# A nanobody against a bacterial deoR-type helix-turn-helix protein

Our target is a bacterial HTH deoR-type domain-containing protein, or possibly one domain of it.

Target sequence: MDMTVWLEYFVEGLTAQLAEVRERGEQAIRRDMLVKEHMLSDRQARALAHILEHGSLTIKDFEGLCPDVNRRSLQRDLKTMVDLGLIVTEGETHQLCYRLAEGN

Starting nanobody: QVQLVESGGGLVRPGGSLRLSCAASGSSVSDLAMGWYRQAPGKQRELVARILSSGRTQYADSVKGRFTISRDNAKNAVYLQMNSLKPEDTAVYYCNAVEAGRIRLEYWGQGTQVTVSS

The predicted pose of the binder on its target:
């Protein structure tokens, strides 16, 4: 392998790593902007972070994020986020999950 | 299409009061998350108060105890009662409405100036 081809592989690797760092930074900024704009509580911010990272959140996921908080309070947190237009429900009662609403 | 028209802004001395009004058309205010934002010159727009479709309210810490948001479903309007006004409350105040759903739709009024000065 000559030096030119090696340098091309090296640059491609650096480019991929830099793109990953940029993407993580952009997602963190997006999360922080949404938390501030919607005046989310610490619990709601954790829910949003989970949705941004994994694409969706169930009530069981949320209970895992906030183990000392009863389910009714967590459901109220999510209802508020739905009413703010930040997230939407998807699926039926036993498969219900929450996703980020389009336009955010 | 939701349309929002603000009114009630003006000039007031520190310690005074104003009542802002936001008349909505195109949808029922009971189906919307509605609120007031403000923007002072050279500053970012900030949330002041919000009332959700459920009737629950949120307030910025800087206005808690001084401002009260309310909703009148019969008149299809939202109000901001502003008491104990301070010079730092000087800003353009905007009415905002959010229609929740799969696609979040957001609407803004034209803004009304509030000036608190001696």
């Amino acid at each position: 392998m000559d030096m030119t081809v090696w340098l091309e592989y090296f640059v491609e690797g650096l480019t991929a790593q830099l793109a990953e760092v940029r993407e993580r930074g952009e997602q963190a900024i997006r999360r922080d902007m949404l938390v501030k704009e919607h005046m989310l509580s610490d619990r709601q911010a954790r829910a949003l972070a989970h949705i941004l990272e994994h694409g969706s959140l169930t009530i069981k996921d949320f209970e895992g994020l906030c183990p000392d908080v009863n389910r009714r309070s967590l459901q109220r947190d999510l209802k508020t986020m739905v009413d703010l237009g930040l997230i939407v429900t998807e699926g039926e009662t036993h498969q219900l999950c929450y996703r980020l609403a389009e336009g955010n | 299409q939701v349309q929002l028209v603000e009114s009630g802004g003006g000039l007031v001395r520190p310690g005074g009061s104003l009542r802002l009004s936001c008349a909505a058309s195109g949808s029922s205010v009971s189906d919307l998350a509605m609120g007031w934002y403000r923007q002072a010159p050279g500053k970012q727009r900030e949330l002041v108060a919000r009332i959700l479709s459920s009737g629950r309210t949120q307030y910025a810490d800087s206005v808690k105890g001084r401002f009260t948001i309310s909703r009148d479903n019969a008149k299809n309007a939202v109000y901001l009662q502003m008491n104990s006004l301070k010079p730092e409350d000087t800003a353009v105040y905007y009415c905002n409405a959010v229609e929740a759903g799969r696609i979040r739709l957001e609407y803004w009024g034209q803004g009304t100036q509030v000036t608190v000065s001696s």

Residues are numbered sequentially along each chain, without an antibody numbering scheme. Every structure and binding outcome here is a computed prediction, and none has been measured.

Let's see how the nanobody sits. From its framework, Tyr37 hydrogen-bonds to the target's helical Glu37, and Leu47 rests on the target's Met39. In CDR2, Arg50 bonds to the Glu37 backbone and lies against the target's Leu84, while Leu52 covers Asp83 and Leu84. The binder's Arg56 bonds to Thr80, close to the target's like-charged Arg76.

CDR3 meets the target's tail, where the binder's Arg102, Ile103 and Arg104 all contact Glu102. Arg104 also bonds to the backbone of Leu84 and Gly85, and the binder's Glu106 sits near the target's Glu37. We compare each mutant with the baseline, the best design so far.

## Around the target's Glu102, Met39 and Leu84

We begin with glycine in place of the binder's Arg102, which scores far below the baseline. The arginine makes a salt bridge and a backbone hydrogen bond with the target's Glu102, whereas the mutant has no dependable docking position. Glycine removes the charge and may also loosen the loop.

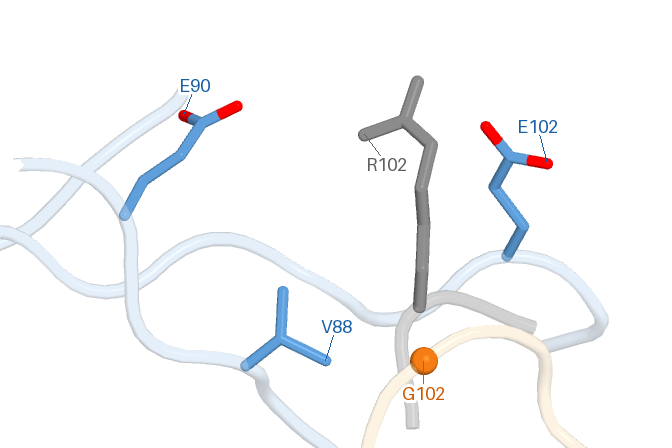
Glycine in place of Arg102, laid onto the earlier pose near target Val88, Glu90 and Glu102, with the old side chain gray, the new residue orange and the target blue. Here and below, any dashes link polar atoms that lie close in one sampled model; some don't hold up in repeat predictions, and the text doesn't count them.

Glutamate in place of Tyr59, in CDR2, scores below the baseline. The tyrosine only grazes the target's Met39, yet the mutant finds no reliable pose. So faint a contact does little to explain that.

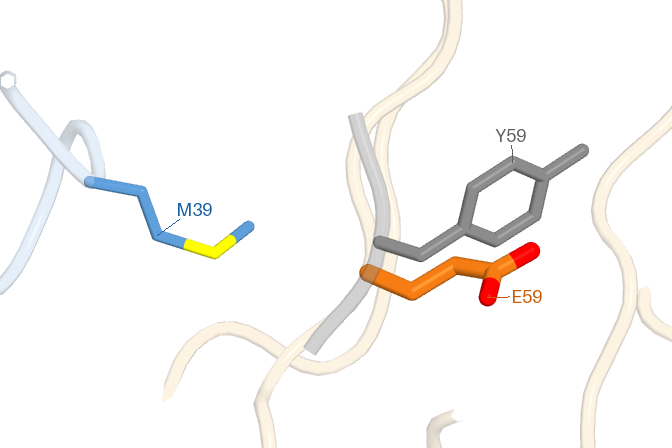
Glutamate in place of Tyr59, beside target Met39.

With phenylalanine in place of the binder's Leu52, the design scores far below the baseline. Leucine fits against the target's helix at Asp83 and Leu84, and with the ring the docking becomes uncertain. Both residues are hydrophobic, so size or shape is the likely trouble.

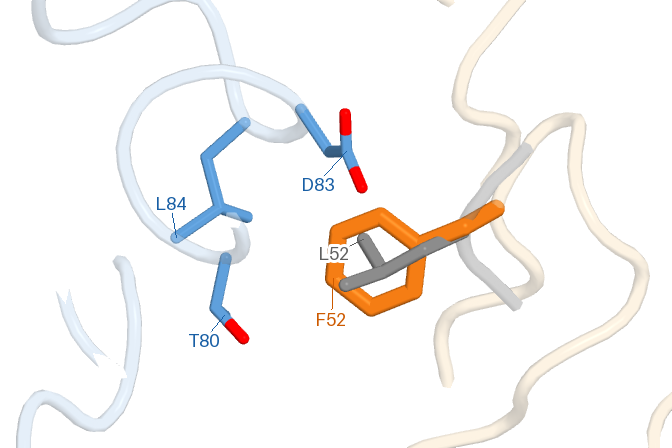
Phenylalanine in place of Leu52, with target Thr80, Asp83 and Leu84.

Leucine in place of the binder's Arg50 also scores far below the baseline, with no convincing pose. Arginine does two jobs here, lying against the target's Leu84 and bonding to the Glu37 backbone. A leucine side chain could pack, but it cannot donate that hydrogen bond.

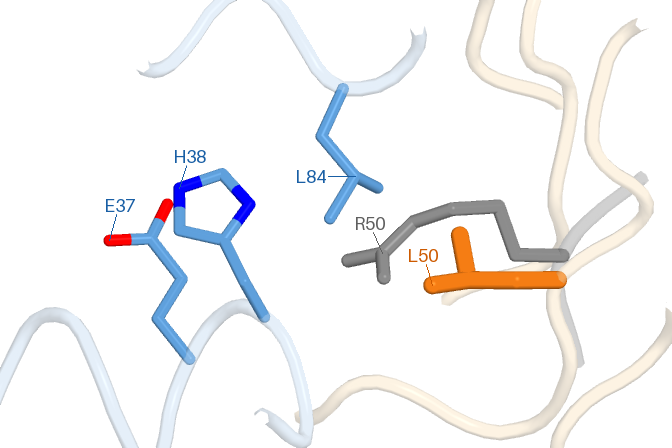
Leucine in place of Arg50, near target Glu37, His38 and Leu84.

Now take threonine in place of Ile103, in CDR3: it scores above the baseline and is carried forward. Isoleucine simply leans on the target's Glu102. Threonine keeps that contact and adds a hydrogen bond, so a small polar residue seems to suit this acidic neighbor. The gain comes even though the binder's Arg102 loses its salt bridge.

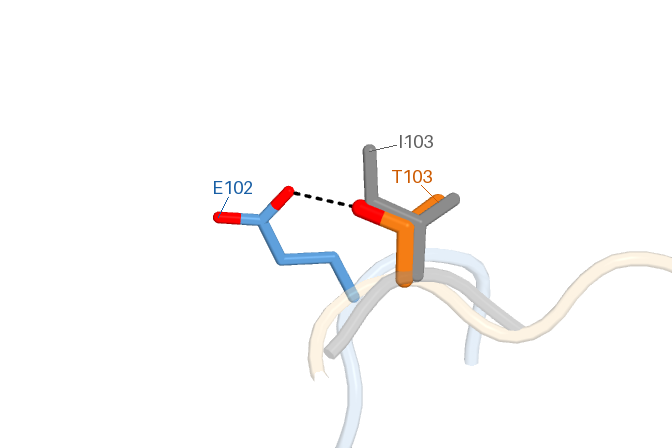
Threonine in place of Ile103, beside target Glu102.

## CDR2 and its neighbors along the target's helices

Glutamine in place of the binder's Arg50 scores far below the new baseline. It can donate hydrogen bonds, yet no trustworthy pose emerges. Taken with the leucine, this suggests that bridging the target's Glu37 backbone and Leu84 takes arginine's reach or charge.

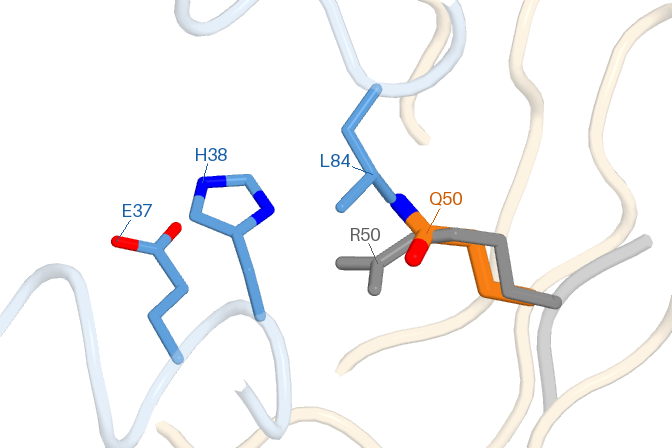
Glutamine in place of Arg50, near target Glu37, His38 and Leu84.

Serine in place of the binder's Gln58 scores far below the baseline. In the baseline, glutamine bonds to the backbone of the target's His38 and rests on Met39. Serine, probably too short, only brushes Met39, and Arg50 loses its bond to the Glu37 backbone as well.

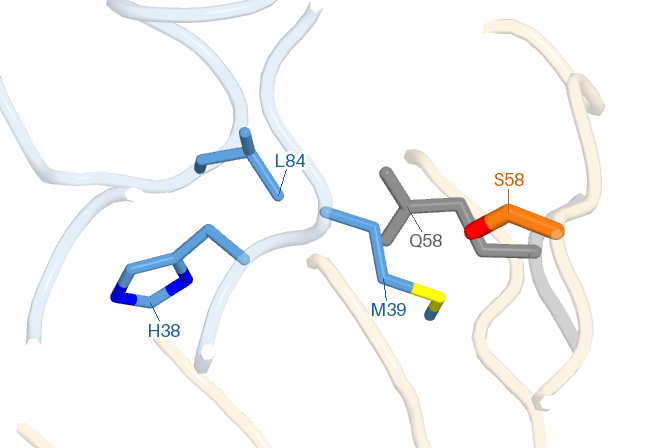
Serine in place of Gln58, with target His38, Met39 and Leu84.

The next mutant has two mutations, alanine in place of Arg56 and isoleucine in place of Ala100, and it scores below the baseline. Alanine gives up the hydrogen bond to the target's Thr80. Isoleucine turns a glancing contact into packing on Val82 and Asp83, while the binder's Arg104 stops packing on Gly85. We cannot assign the loss to either mutation alone.

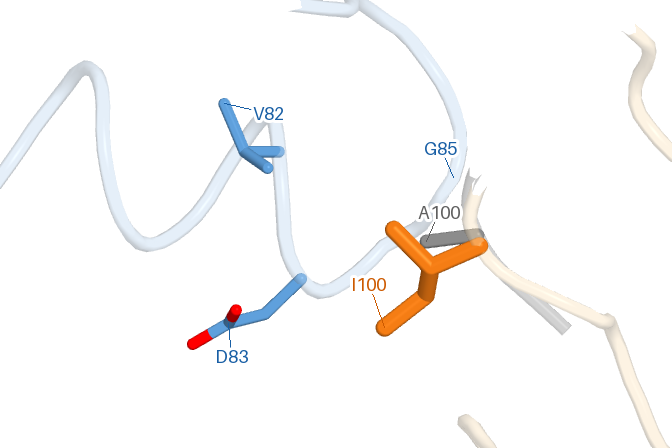
Isoleucine in place of Ala100, near target Val82, Asp83 and Gly85.

Over in CDR1, glycine in place of Ala33 scores far below the baseline and leaves the docking unresolved. Alanine hardly reaches the target's Asp83, so contacts offer little explanation. Its methyl group may help hold the binder's own shape.

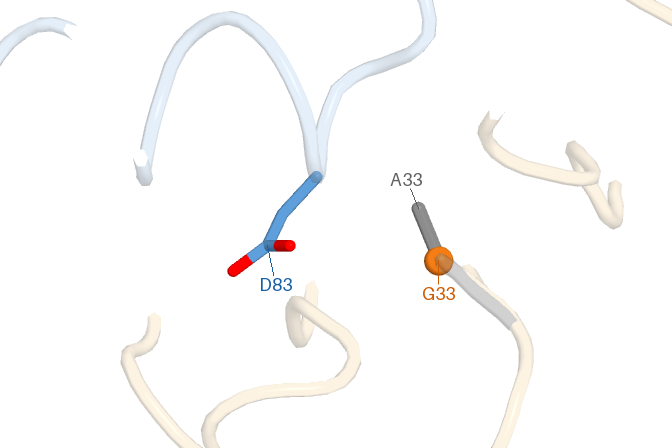
Glycine in place of Ala33, laid onto the earlier pose beside target Asp83.

## Between the target's His38, Gly85 and tail

Serine in place of the binder's Arg104 scores far below the baseline. The arginine now bonds to the target's His38 and the Gly85 backbone, lies against Gly85, and pairs backbone to backbone with Glu102. With serine there is no reliable pose, presumably because a short, neutral side chain cannot span that site.

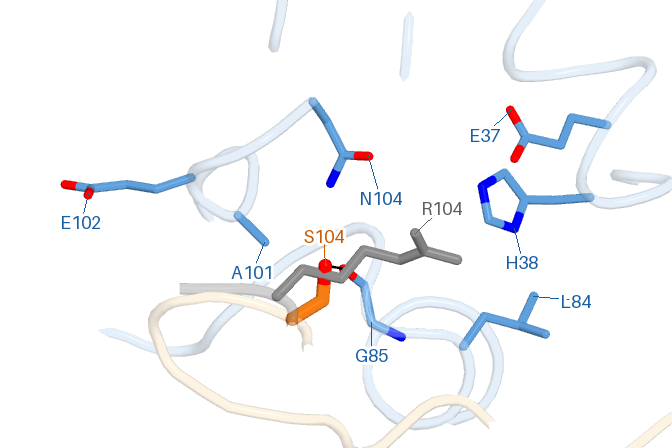
Serine in place of Arg104, among target His38, Gly85, Glu102 and Asn104.

What about leucine in place of Arg104? It too scores far below the baseline, without a settled pose. Leucine offers more packing surface than serine, but it has no charge and no polar tip for the target's His38.

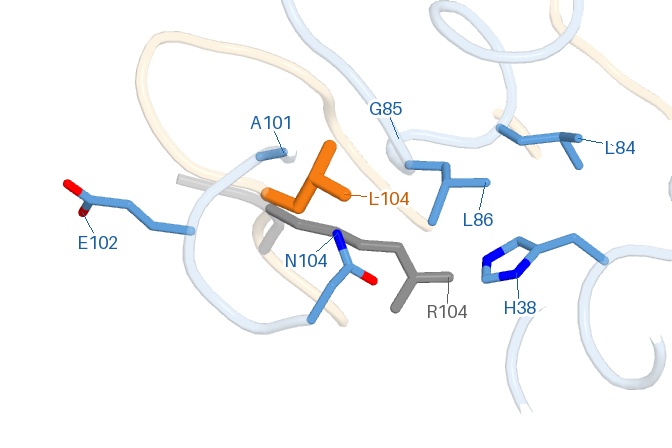
Leucine in place of Arg104, laid onto the earlier pose near target His38, Gly85 and Glu102.

Serine in place of Arg50, together with tyrosine in place of Arg104, scores far below the baseline. The two arginines' bonds to the target's Glu37, His38 and Gly85 give way to an uncertain docking. Both positions have already proved sensitive, so we learn little about tyrosine itself.

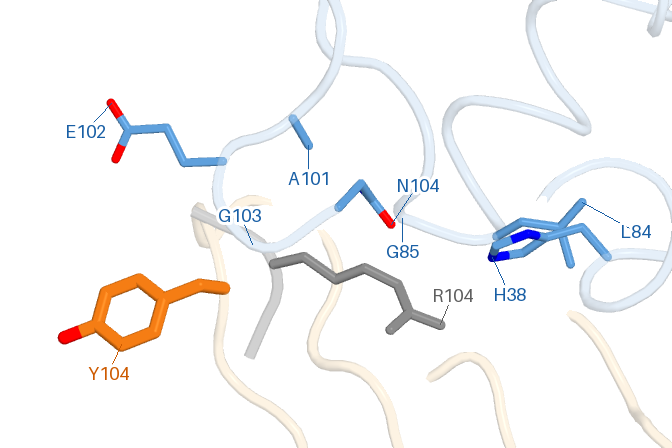
Tyrosine in place of Arg104, laid onto the earlier pose near target His38, Gly85 and Glu102.

With lysine in place of Arg104, the mutant scores above the baseline and takes over that role. Lysine keeps the His38 bond, the packing on Gly85 and the backbone pairing with Glu102. It trades the bond to the Gly85 backbone for one to the target's Asn104. This site appears to want a long, positive side chain, and the slimmer tip may fit it better.

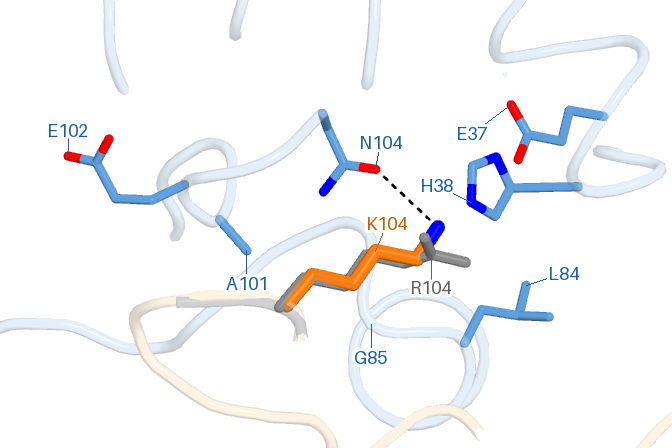
Lysine in place of Arg104, among target Glu37, His38, Gly85, Glu102 and Asn104.

## The interface rim and the target's Glu37

Tyrosine in place of the binder's Gly101 scores far below the baseline. Glycine just skims the target's Val88 and Ala101, whereas tyrosine packs on Thr89 and bonds to it through the backbone. Other CDR3 residues gain contacts too, but Arg50 loses the Glu37 backbone and Gln58 leaves Met39. The larger residue seems to shift the binder at the expense of CDR2.

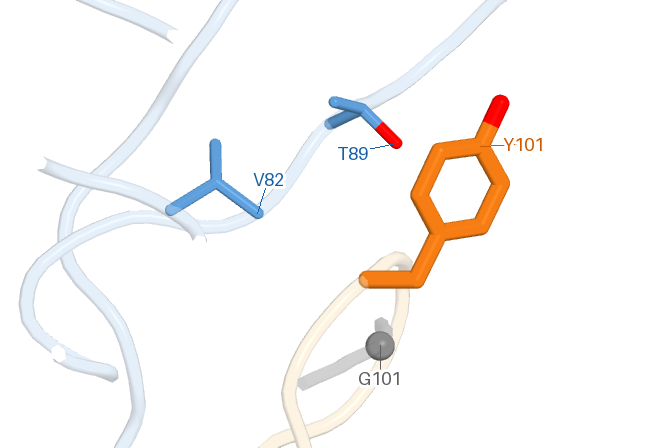
Tyrosine in place of Gly101, with the earlier binder laid onto the new pose, near target Val82 and Thr89.

We return to glutamate in place of Tyr59, and this time it scores far below the baseline. Either residue only grazes the target's Met39, and the binder's Ala100 even gains packing on Asp83. Again the contacts don't account for the drop.

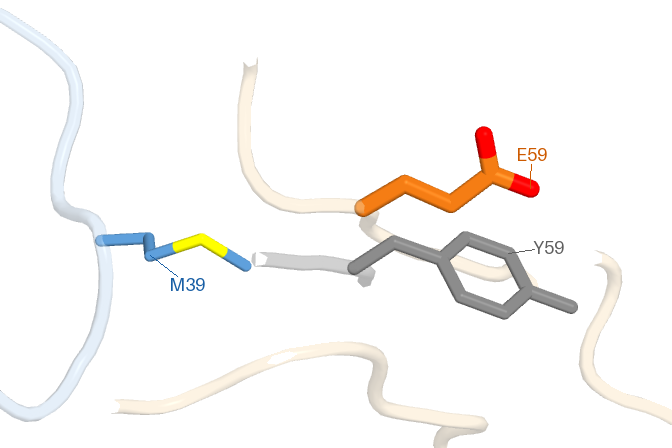
Glutamate in place of Tyr59, next to target Met39.

Glutamate in place of Arg56, combined with arginine in place of Glu106, scores above the baseline, and both mutations are kept. The binder's Arg56 has been pressing on the target's Arg76, whereas glutamate bonds to Thr80. Glu106 has faced the target's Glu37, whereas arginine forms a salt bridge with it and bonds to the Gly103 backbone. Removing two like-charge pairings plausibly helps, though we cannot divide the credit.

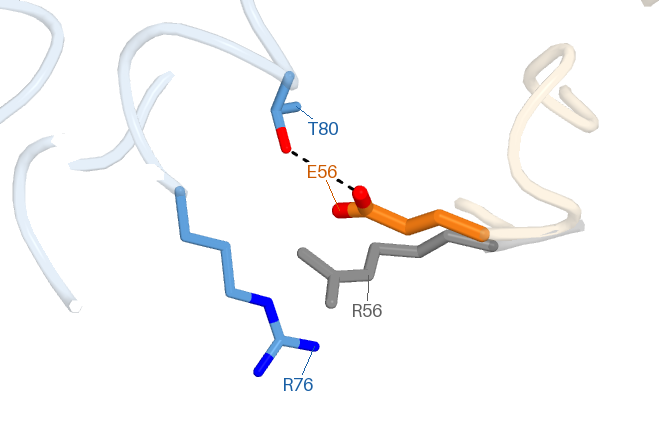
Glutamate in place of Arg56, with target Arg76 and Thr80.

Asparagine in place of the binder's Gln58 scores far below this baseline. The same amide, one carbon shorter, misses the target's His38 backbone and scarcely meets Met39. Arg50 switches from the Glu37 backbone to that of His38, Leu52 leaves Asp83, and Lys104 loses the salt bridge it now makes with Glu37. Thr103 regains a bond to Glu102, but as with serine, lost reach seems to matter more.

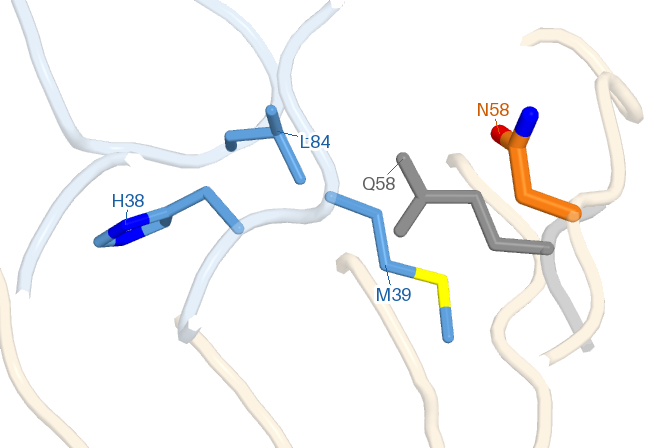
Asparagine in place of Gln58, with target His38, Met39 and Leu84.

Methionine in place of Ala100, with leucine in place of Lys104, scores far below the baseline and has no dependable pose. Alanine lightly touches the target's Val82, Asp83 and Gly85, while lysine links Glu37, His38 and Asn104. Leucine alone was costly at this position earlier and could explain the result, leaving methionine's effect unknown.

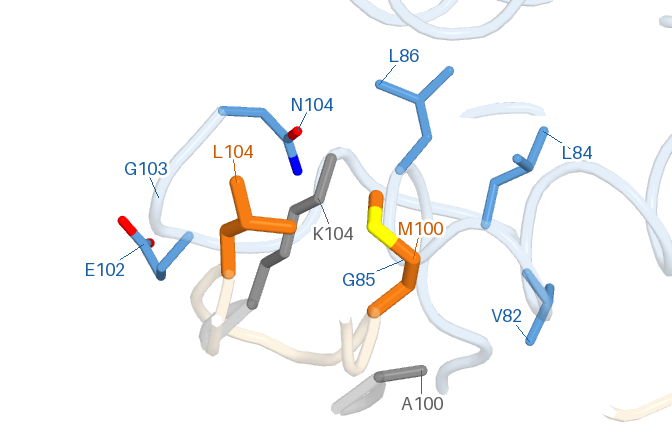
Leucine in place of Lys104 and methionine in place of Ala100, laid onto the earlier pose near target Val82, Gly85 and Glu102.

Asparagine in place of Ser54, plus tryptophan in place of Val98, scores far below the baseline, and the docking is again unclear. The binder's serine only skirts the target's Asp83, and its valine skirts Leu84 and Gly85. Tryptophan may crowd that spot, but the two mutations are not tested separately.

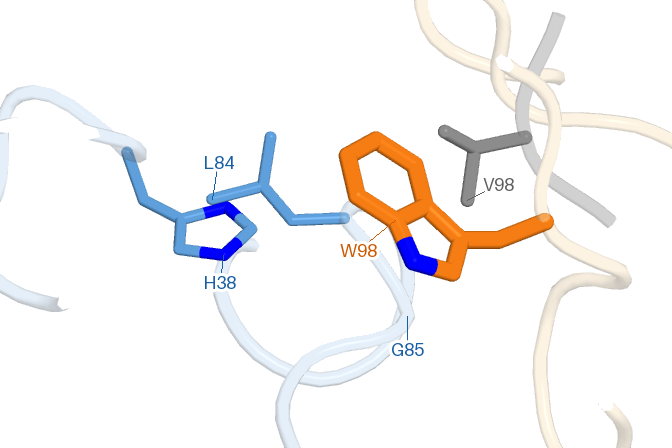
Tryptophan in place of Val98, near target His38, Leu84 and Gly85.

## What this target wants

The best design carries Glu56, Thr103, Lys104 and Arg106. It scores far above the starting nanobody, and its interface is predicted with confidence.

Final nanobody: QVQLVESGGGLVRPGGSLRLSCAASGSSVSDLAMGWYRQAPGKQRELVARILSSGETQYADSVKGRFTISRDNAKNAVYLQMNSLKPEDTAVYYCNAVEAGRTKLRYWGQGTQVTVSS

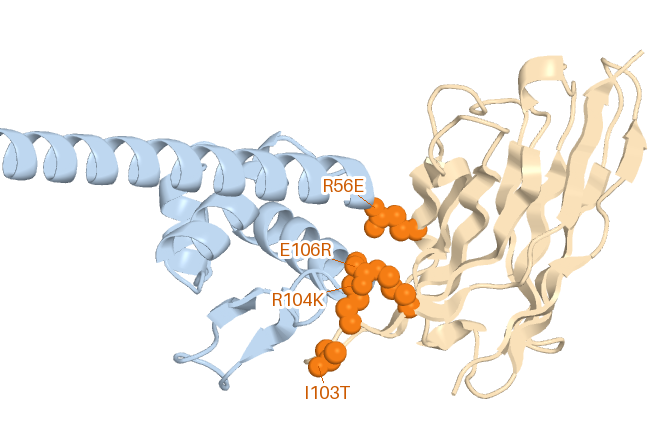
The final complex, with the target pale blue, the binder pale orange and the side chains that differ from the start as orange spheres.

The predictions favor long polar side chains around the target's Glu37 and His38. On the binder, that means Arg50 and Gln58 reaching the target's backbone, and a positive residue at 104, preferably lysine. Leu47 covers Met39, and Leu52 supplies compact hydrophobic packing on Asp83 and Leu84.

Along the target's tail, they favor Arg102 and Lys104 pairing backbones with Glu102, and a small polar Thr103 against it, although its hydrogen bond is absent from the final model. They also favor Glu56 and Arg106 as a pair, avoiding like charges near the target's Arg76 and Glu37.

The predictions argue against shorter, neutral residues at binder positions 50 and 104, shortening Gln58, aromatic bulk at 52 or 101, glycine at 33 or 102, and glutamate at 59. New contacts at the rim do not appear to pay when the central ones are lost.